How does a binder grip a surface made largely of β-strands, where polar backbone groups need hydrogen-bond partners and the hydrophobic side chains beside them need cover? That is the problem posed by this site on a cadherin-like domain-containing protein from Shewanella. Every structure and outcome here is computed, and none comes from a binding measurement.

The target sequence: SDIDSTLSVVSFTVNSNTVTAGTTVALEGGSLIINADGSYTFTPNANWNGQVPVITYTTNTGSTATLTINITPVDDPSVLVN

The starting nanobody: QVQLQESGGGLVQPGGSLRLSCAASGYTIDDYDHNWVRQAPGEGREWVSGIAAGENITYYADSVKGRFTIARDNVKNTLYLLMDSLKSDDTAVYYCARLDGQSFFPSAFDYWGQGTQVTVSS

Modelled complex:
């Protein structure tokens, strides 16, 4: 990005629907917002453990990238026990 | 007094595995969102993965999904990145970072470790 410019998110796409950054999107498993400053929050529905659709976001520089969200039902003890 | 210290990097062959550790001191790791960020030589910093404070929600960039796993051990106050199926494109210095919230943009992160080098080459 430009040295004198702040990188920002312009829009994001989930399930083929593109919305402006700062818009809350309802998904089967919860809600998602991605803000212009790059912050994001996924709020899962209670007891949801399905797959969250892949999210694609677009920046003010025209670049695109994806975000994958996993909800795990427990801590992953295999990483910690060894 | 807040410190993050990465370890566990090294030289590994393509297809190999590595586990990175990030020991946190001066605060309780479960109270904050944490992330792994990497920087390849001559490139900008790239967000890799995040884990939500107090929750079992993990986030991954598409470039590492299915190969990397972020985890938290609240007893040891330590963050981990389990790296499987490593590729040459994964070669980078890996940093752990703390933010009050989640962001794709590394410039938003409050505290950073010193980094640990991961090199994937045959």
């Amino acid at each position: 990005s430009d040295i004198d410019s702040t990188l920002s998110v312009v829009s994001f796409t989930v399930n083929s629907n593109t919305v402006t950054a700062g818009t809350t999107v309802a998904l089967e498993g919860g809600s998602l917002i991605i803000n212009a400053d790059g912050s994001y929050t996924f709020t899962p529905n209670a007891n949801w453990n399905g797959q969250v659709p892949v999210i694609t976001y677009t920046t003010n520089t025209g670049s695109t990238a994806t975000l994958t969200i996993n909800i795990t039902p427990v801590d992953d003890p295999s990483v910690l026990v060894n | 007094q807040v410190q993050l210290q990465e370890s566990g990097g090294g030289l590994v062959q393509p297809g190999g595995s590595l586990r990175l550790s990030c020991a946190a001191s001066g605060y309780t790791i479960d109270d904050y969102d944490h992330n792994w960020v990497r920087q390849a030589p001559g490139e900008g910093r790239e967000w890799v993965s995040g884990i939500a404070a107090g929750e079992n929600i993990t986030y991954y960039a598409d470039s590492v999904k299915g190969r990397f796993t972020i985890a938290r051990d609240n007893v040891k106050n330590t963050l981990y990145l389990l790296m499987d199926s490593l590729k040459s494109d994964d070669t980078a210095v890996y940093y752990c970072a703390r933010l009050d919230g989640q962001s794709f943009f590394p410039s938003a992160f409050d505290y950073w470790g010193q980094g640990t080098q991961v090199t994937v080459s045959s």

Numbering runs sequentially along each chain and follows no antibody scheme. The nanobody's second binding loop, CDR2, and the adjoining framework pair with the backbone of target Thr68, Asn70 and Thr72, while CDR3 pairs with target Gly38 and Tyr40. Every mutation is in the binder, and each candidate is built from and compared with the parent, the best design so far.

Q: What follows from asparagine in place of Asp33, valine in place of Ile57 and proline in place of Gln102? Asp33 has no steady contact, Ile57 touches target Pro44, and Gln102 lies against target Tyr40, pairing with its backbone.

A: The combination is predicted to weaken binding. The candidate cannot be placed reliably on the target, so contacts offer no explanation.

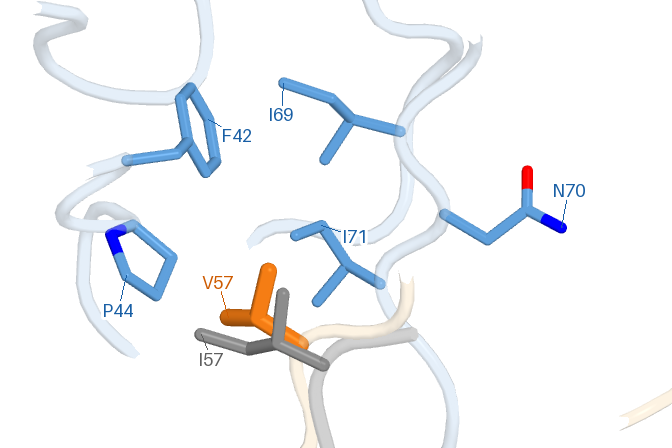
Valine in place of Ile57 near target Phe42, Pro44 and Ile71, with the old side chain gray, the new one orange and the target blue. Here and below, any dashes link polar atoms that lie close in one sampled model; a bond that most other predictions lack is treated as absent in the text.

Q: What if the same mutations at 57 and 102 come with arginine in place of Asn56, which hydrogen-bonds to target Thr72 and touches target Val74?

A: This set is predicted to be tolerated, with no gain, and the parent stays. Arg56 adds hydrogen bonds to target Asn45, Trp48 and Asn49, Val57 meets target Phe42, Pro44 and Ile71, and Pro102 keeps glutamine's contacts. Binder Tyr80 leaves target Leu80. The backbone pairing at 102 apparently does not require glutamine.

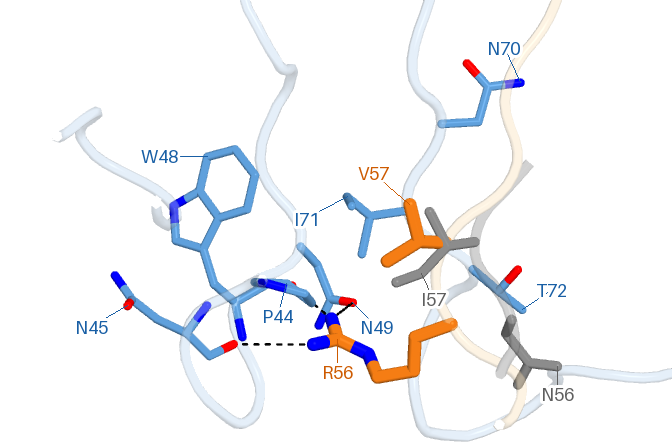
Arginine in place of Asn56 and valine in place of Ile57, near target Pro44, Trp48 and Thr72.

Q: How does the binder fare with glycine in place of Asn56, threonine in place of Ser103 and asparagine in place of Phe105? Asn56 pairs with target Thr72, Ser103 hydrogen-bonds to target Gly38, and Phe105 covers target Leu7, Ser8, Val9, Asp37 and Gly38.

A: Predicted affinity is lower, and the binding geometry is uncertain. Losing the ring's broad contact is a plausible cause, though three simultaneous mutations leave that open.

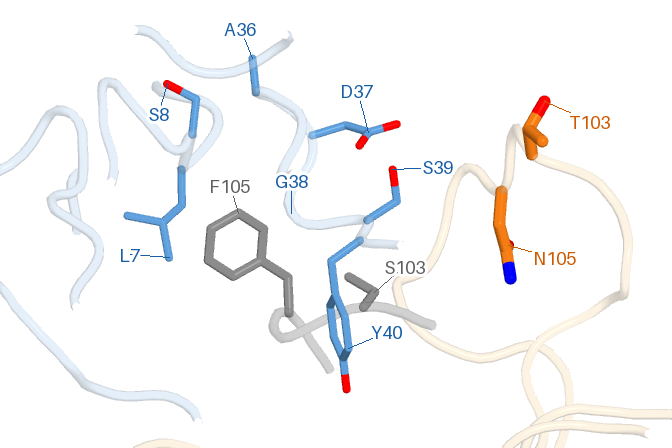
Asparagine in place of Phe105 and threonine in place of Ser103, overlaid on the parent's pose near target Leu7 and Gly38.

Q: Does alanine in place of Glu55, which has no steady partner on the target, matter?

A: Predicted affinity is about the same, and the parent is retained. Alanine makes no lasting contact either, suggesting that this charge matters little.

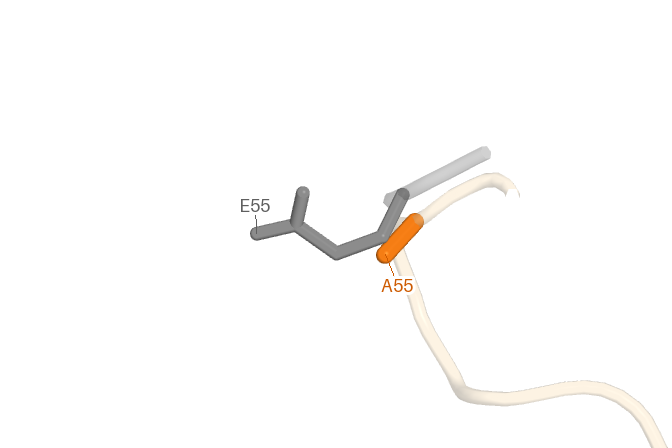
Alanine in place of Glu55, with no target residue near enough to draw.

Q: What about asparagine in place of Thr58, valine in place of Phe104 and methionine in place of Phe105? Thr58 pairs with target Asn70, Phe104 nestles against target Ile34, Gly38, Tyr40 and Tyr57, and Phe105 covers the patch around target Leu7.

A: These mutations are predicted to destabilize the complex. No dependable arrangement emerges. Removing two neighbouring rings may cost hydrophobic contact, but Asn58 could also contribute.

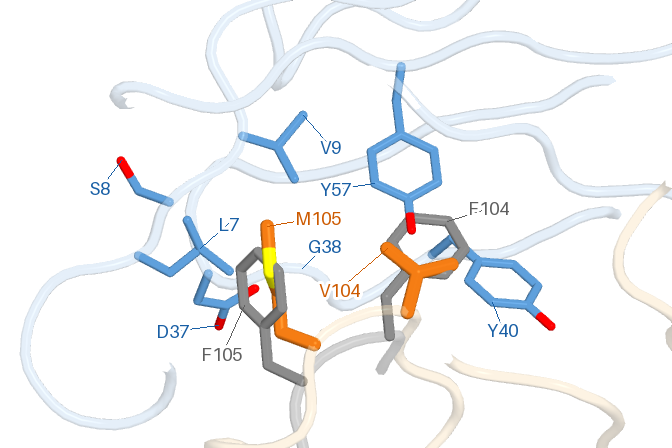
Methionine in place of Phe105 and valine in place of Phe104, near target Leu7, Val9 and Tyr40.

Q: Gln102 rests against target Tyr40 and shares a backbone hydrogen bond with it. What does alanine in place of Gln102 do alone?

A: It is predicted to be damaging, and the new contacts cannot be assigned. Since proline is tolerated in one combination, alanine may offer too little contact surface or too little support for the loop's shape.

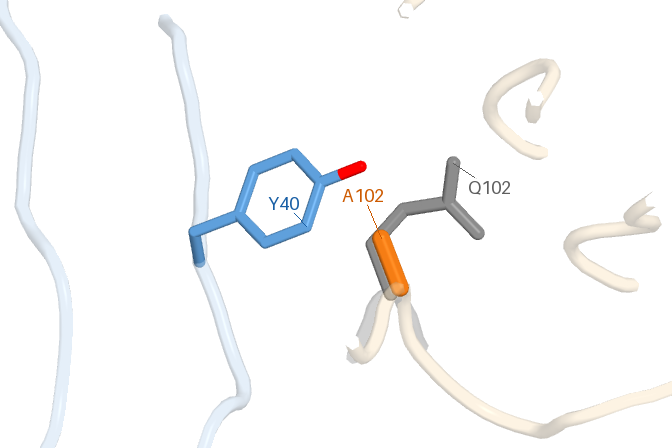
Alanine in place of Gln102, beside target Tyr40.

Q: Suppose we have methionine in place of Asn56, phenylalanine in place of Gln102 and isoleucine in place of Phe104. The original residues pair with target Thr72, Tyr40 and Gly38, respectively. What happens?

A: The candidate is inferior by the score and has no trustworthy placement. New side chains might disturb those backbone pairings, but no single mutation can be blamed.

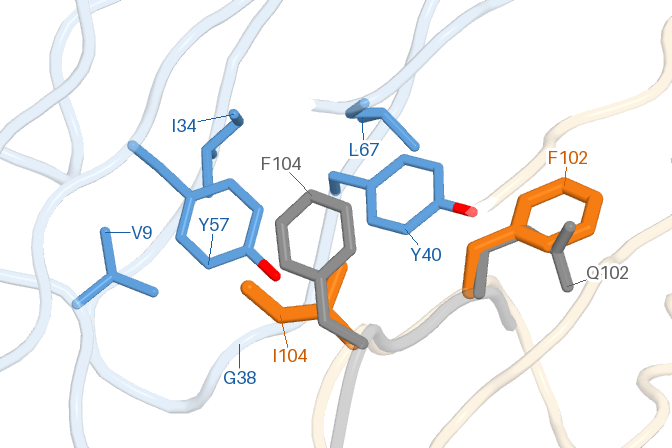
Isoleucine in place of Phe104 and phenylalanine in place of Gln102, near target Ile34, Tyr40 and Tyr57.

Q: Asn56 contacts target Thr72 and Val74. What does arginine in place of Asn56 do by itself?

A: It is predicted to be tolerated, leaving the parent unchanged. Arginine keeps the backbone pairing with target Thr72 and hydrogen-bonds to the backbone of target Val74, while binder Tyr80 loses target Leu80. The preserved pairing may matter more than the side chain's partners.

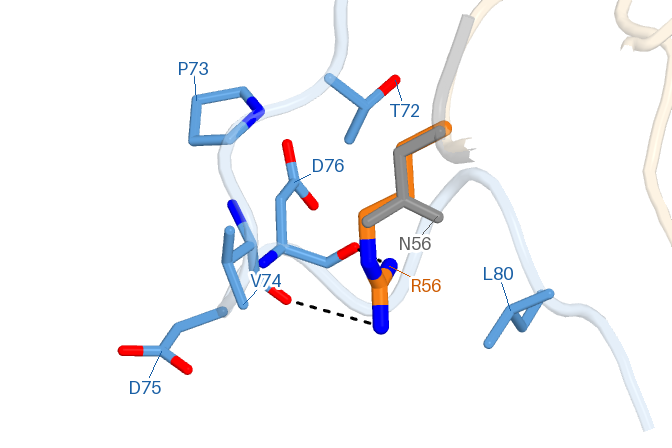
Arginine in place of Asn56, near target Thr72, Pro73 and Val74.

Q: And arginine in place of Asn56 together with proline in place of Gln102 and glycine in place of Ser103? The parent's residues hydrogen-bond to target Thr72, Tyr40 and Gly38, in that order.

A: This trio is predicted to weaken binding, with the interface unresolved. The first two mutations appear in a tolerated candidate alongside Val57, so suspicion falls on glycine, which may loosen CDR3.

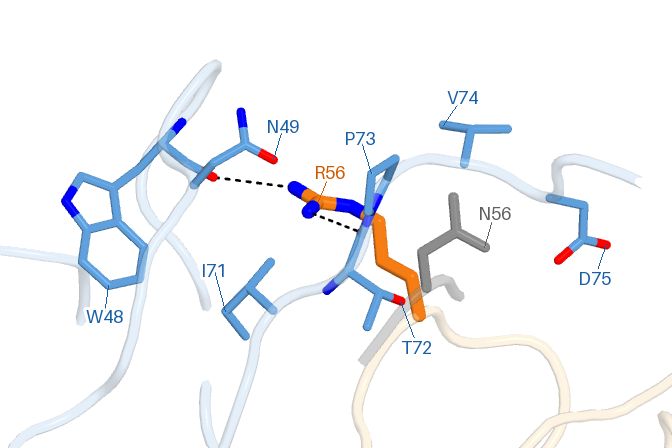
Arginine in place of Asn56, near target Trp48, Asn49 and Thr72.

Q: What comes of tryptophan in place of Tyr59, tryptophan in place of Gln102 and tyrosine in place of Ser103? Tyr59 sits against target Tyr40, Leu67 and Ile69, and the other two bond to target Tyr40 and Gly38.

A: The predicted affinity is lower. All three side chains grow, so crowding around target Tyr40 is conceivable, although there is no reliable structure to confirm it.

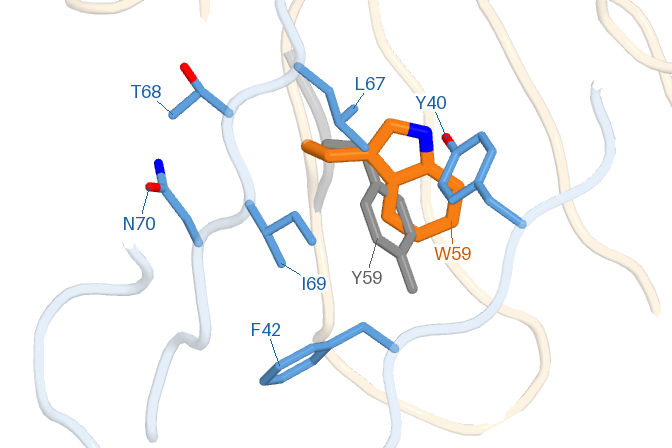
Tryptophan in place of Tyr59, overlaid on the parent's pose near target Tyr40, Leu67 and Ile69.

Q: Phe105 spans target Leu7 to Val9, Asp37 and Gly38. What is the effect of glycine in place of Phe105?

A: The mutation is predicted to destabilize the complex, and the binder's position becomes uncertain. Glycine removes the ring and frees the backbone, so lost contact and added flexibility are both likely costs.

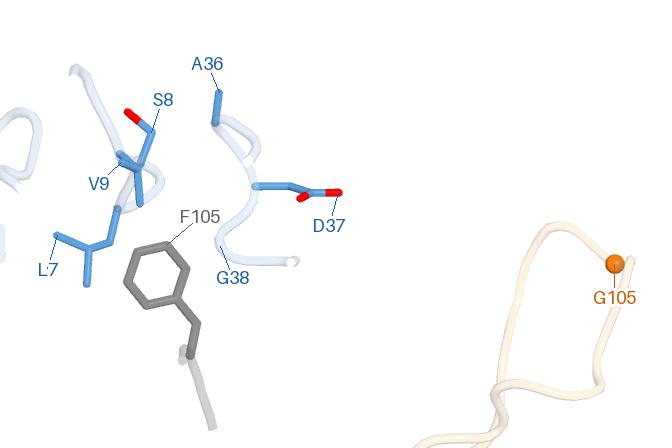
Glycine in place of Phe105, overlaid on the parent's pose near target Leu7, Ser8 and Val9.

Q: How about tryptophan in place of both Asn56 and Gln102, with valine in place of Phe104? These positions pair with target Thr72, Tyr40 and Gly38.

A: By the score, this candidate is inferior. Its contacts cannot be read with confidence. Valine at 104 again accompanies a loss, but again with other mutations, so its own effect remains unknown.

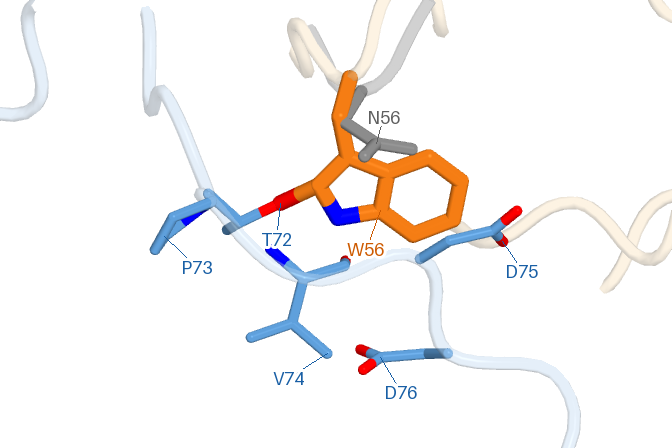
Tryptophan in place of Asn56, near target Thr72, Val74 and Asp76.

Q: What do we expect from phenylalanine in place of Asn56, tryptophan in place of Gln102 and asparagine in place of Ser103? Here too the old partners include target Thr72, Tyr40 and Gly38.

A: The set is predicted to be damaging, and no clear binding mode appears. Every candidate so far with an aromatic residue at 102 fares worse, hinting at limited room, though none tests it alone.

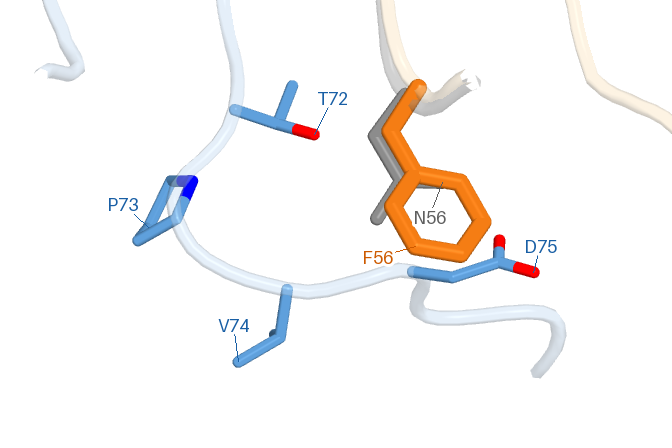
Phenylalanine in place of Asn56, near target Thr72, Pro73 and Val74.

Q: Phe104 touches target Ile34, Tyr40 and Tyr57 and pairs with target Gly38. What happens with leucine in place of Phe104?

A: Leucine is predicted to strengthen binding, and this candidate becomes the parent. Leu104 keeps the backbone bond and both target tyrosines, while its contact with target Ile34 lapses, as does the hydrogen bond from binder Ser103. The contacts alone do not explain the gain; perhaps a smaller, flexible hydrophobic side chain settles more easily against the tyrosines.

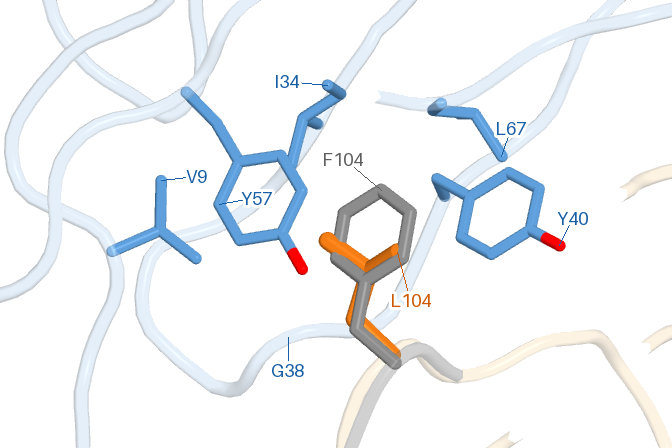
Leucine in place of Phe104, near target Ile34, Tyr40 and Tyr57.

Q: What follows from asparagine in place of Glu55, lysine in place of Ser103 and tyrosine in place of Leu104? Glu55 has no steady partner, Ser103 now only grazes target Asp37 to Tyr40, and Leu104 meets target Tyr40 and Tyr57.

A: Predicted affinity is far lower, with no credible geometry to inspect. Tyrosine may be too bulky and polar for the space leucine occupies, and the lysine could add its own penalty.

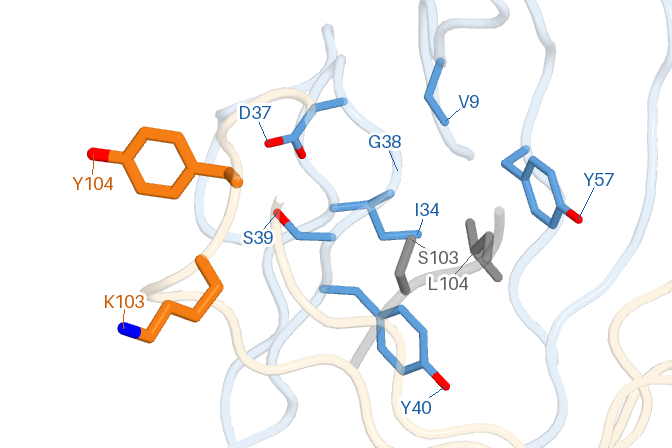
Tyrosine in place of Leu104 and lysine in place of Ser103, overlaid on the parent's pose near target Gly38, Tyr40 and Tyr57.

Q: And valine in place of Ile57, tyrosine in place of Ser103 and phenylalanine in place of Leu104? Ile57 touches target Phe42 and Pro44, Ser103 brushes the stretch around target Gly38, and Leu104 contacts the two target tyrosines.

A: Together they are predicted to destabilize the complex greatly, leaving its arrangement in doubt. Restoring phenylalanine undoes a predicted gain, and a large ring at 103 may crowd the loop further.

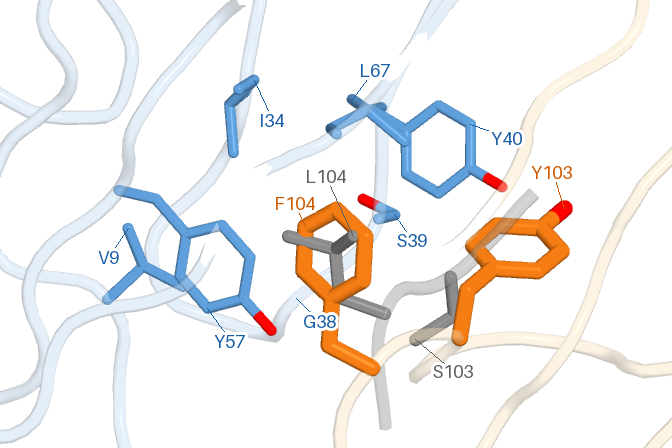
Phenylalanine in place of Leu104 and tyrosine in place of Ser103, near target Ser39, Tyr40 and Tyr57.

Q: What about serine in place of Thr58, serine in place of Leu99 and glutamate in place of Asp100? Thr58 pairs with the backbone of target Asn70, and the others make no steady target contact.

A: This candidate is far superior by the score, and all three mutations pass into the parent. Ser58 keeps the pairing, Ser99 and Glu100 gain no lasting partner, and binder Tyr80 loses a contact with target Val79. None of this explains so large a gain. An effect on loop shape is possible, but the credit cannot be divided.

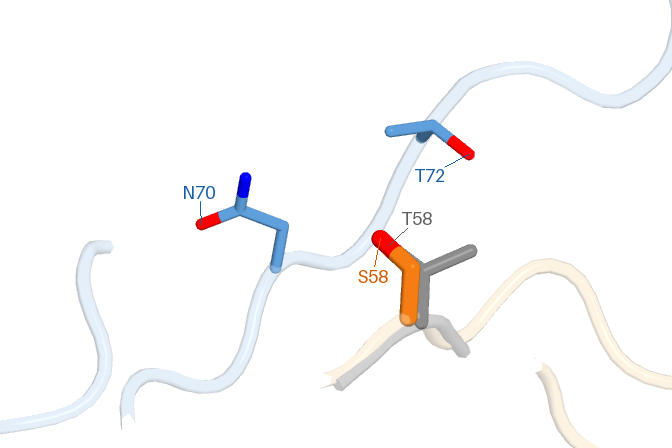
Serine in place of Thr58, near target Asn70 and Thr72.

Q: How does the complex respond to asparagine in place of Ile57, tyrosine in place of Ser58 and serine in place of Leu104? Ile57 covers target Phe42 and Pro44, Ser58 pairs with target Asn70, and Leu104 adjoins target Tyr40 and Tyr57.

A: The mutations are predicted to weaken binding sharply. No placement is reliable, but two hydrophobic contact residues become polar, which probably leaves their nonpolar partners poorly covered.

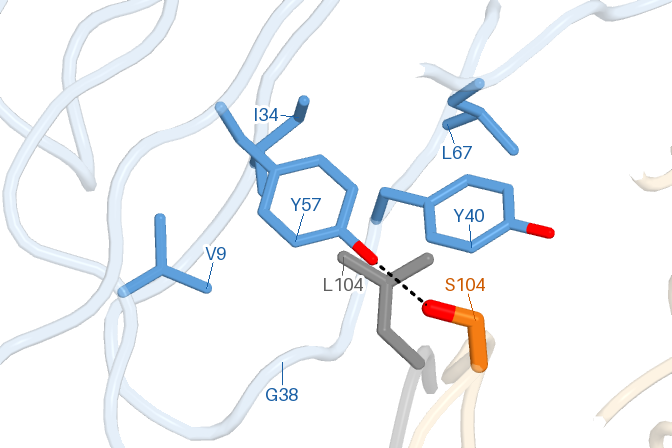
Serine in place of Leu104, near target Tyr40, Tyr57 and Leu67.

Q: What results from serine in place of Asp30, alanine in place of Glu55 and valine in place of Gly101, where none of the old residues steadily touches the target?

A: The combination is predicted to be advantageous and is carried forward. Val101 just brushes target Ser39, while Ser30 and Ala55 have no steady contact. Valine may stiffen CDR3, or shedding negative charge may suit this acidic target, although Ala55 alone makes little difference in the starting design.

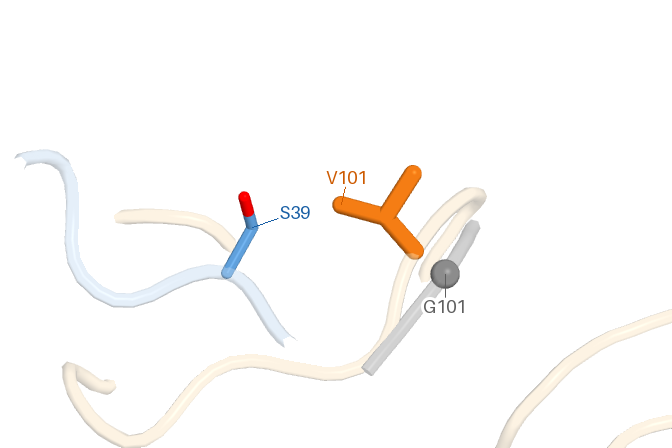
Valine in place of Gly101, beside target Ser39.

This last candidate is the best overall, with a predicted affinity far higher than that of the start and a modelled interface of moderate confidence. It carries Ser30, Ala55, Ser58, Ser99, Glu100, Val101 and Leu104.

Its sequence: QVQLQESGGGLVQPGGSLRLSCAASGYTISDYDHNWVRQAPGEGREWVSGIAAGANISYYADSVKGRFTIARDNVKNTLYLLMDSLKSDDTAVYYCARSEVQSLFPSAFDYWGQGTQVTVSS

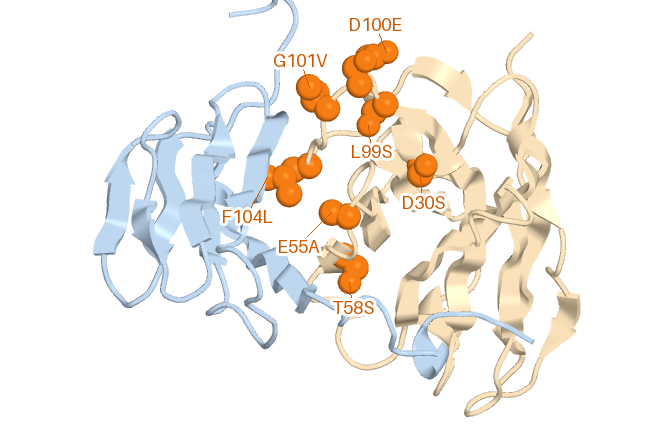
The whole final complex, with the target pale blue, the binder pale orange and the side chains that differ from the start as orange spheres.

What, then, does this target want from a binder? The predictions favor two stretches of backbone pairing: binder positions 56, 58 and 60 with target Thr72, Asn70 and Thr68, and binder positions 102 and 104 with target Tyr40 and Gly38. Asparagine or arginine serves at 56, a small hydroxyl-bearing residue at 58, glutamine at 102 (or proline, in one combination) and serine at 103.

Around those bonds they favor hydrophobic cover: Ile57 over target Phe42 and Pro44, Tyr59 over target Tyr40, Leu67 and Ile69, and Phe105 over the patch around target Leu7. At 104, leucine is preferred to phenylalanine and ends up against target Tyr40, Tyr57 and Leu67. The framework contributes too, with Trp47 against target Leu67 and Asp62 hydrogen-bonded to target Thr66. Binder positions 99 to 101 deserve attention despite their scant contact, since mutations there belong to two favorable combinations.

The predictions argue against alanine at 102 and glycine at 105. More tentatively, because these mutations appear only in groups, they disfavor aromatic residues at 102, replacements for Ser103, and polar or β-branched residues at 104.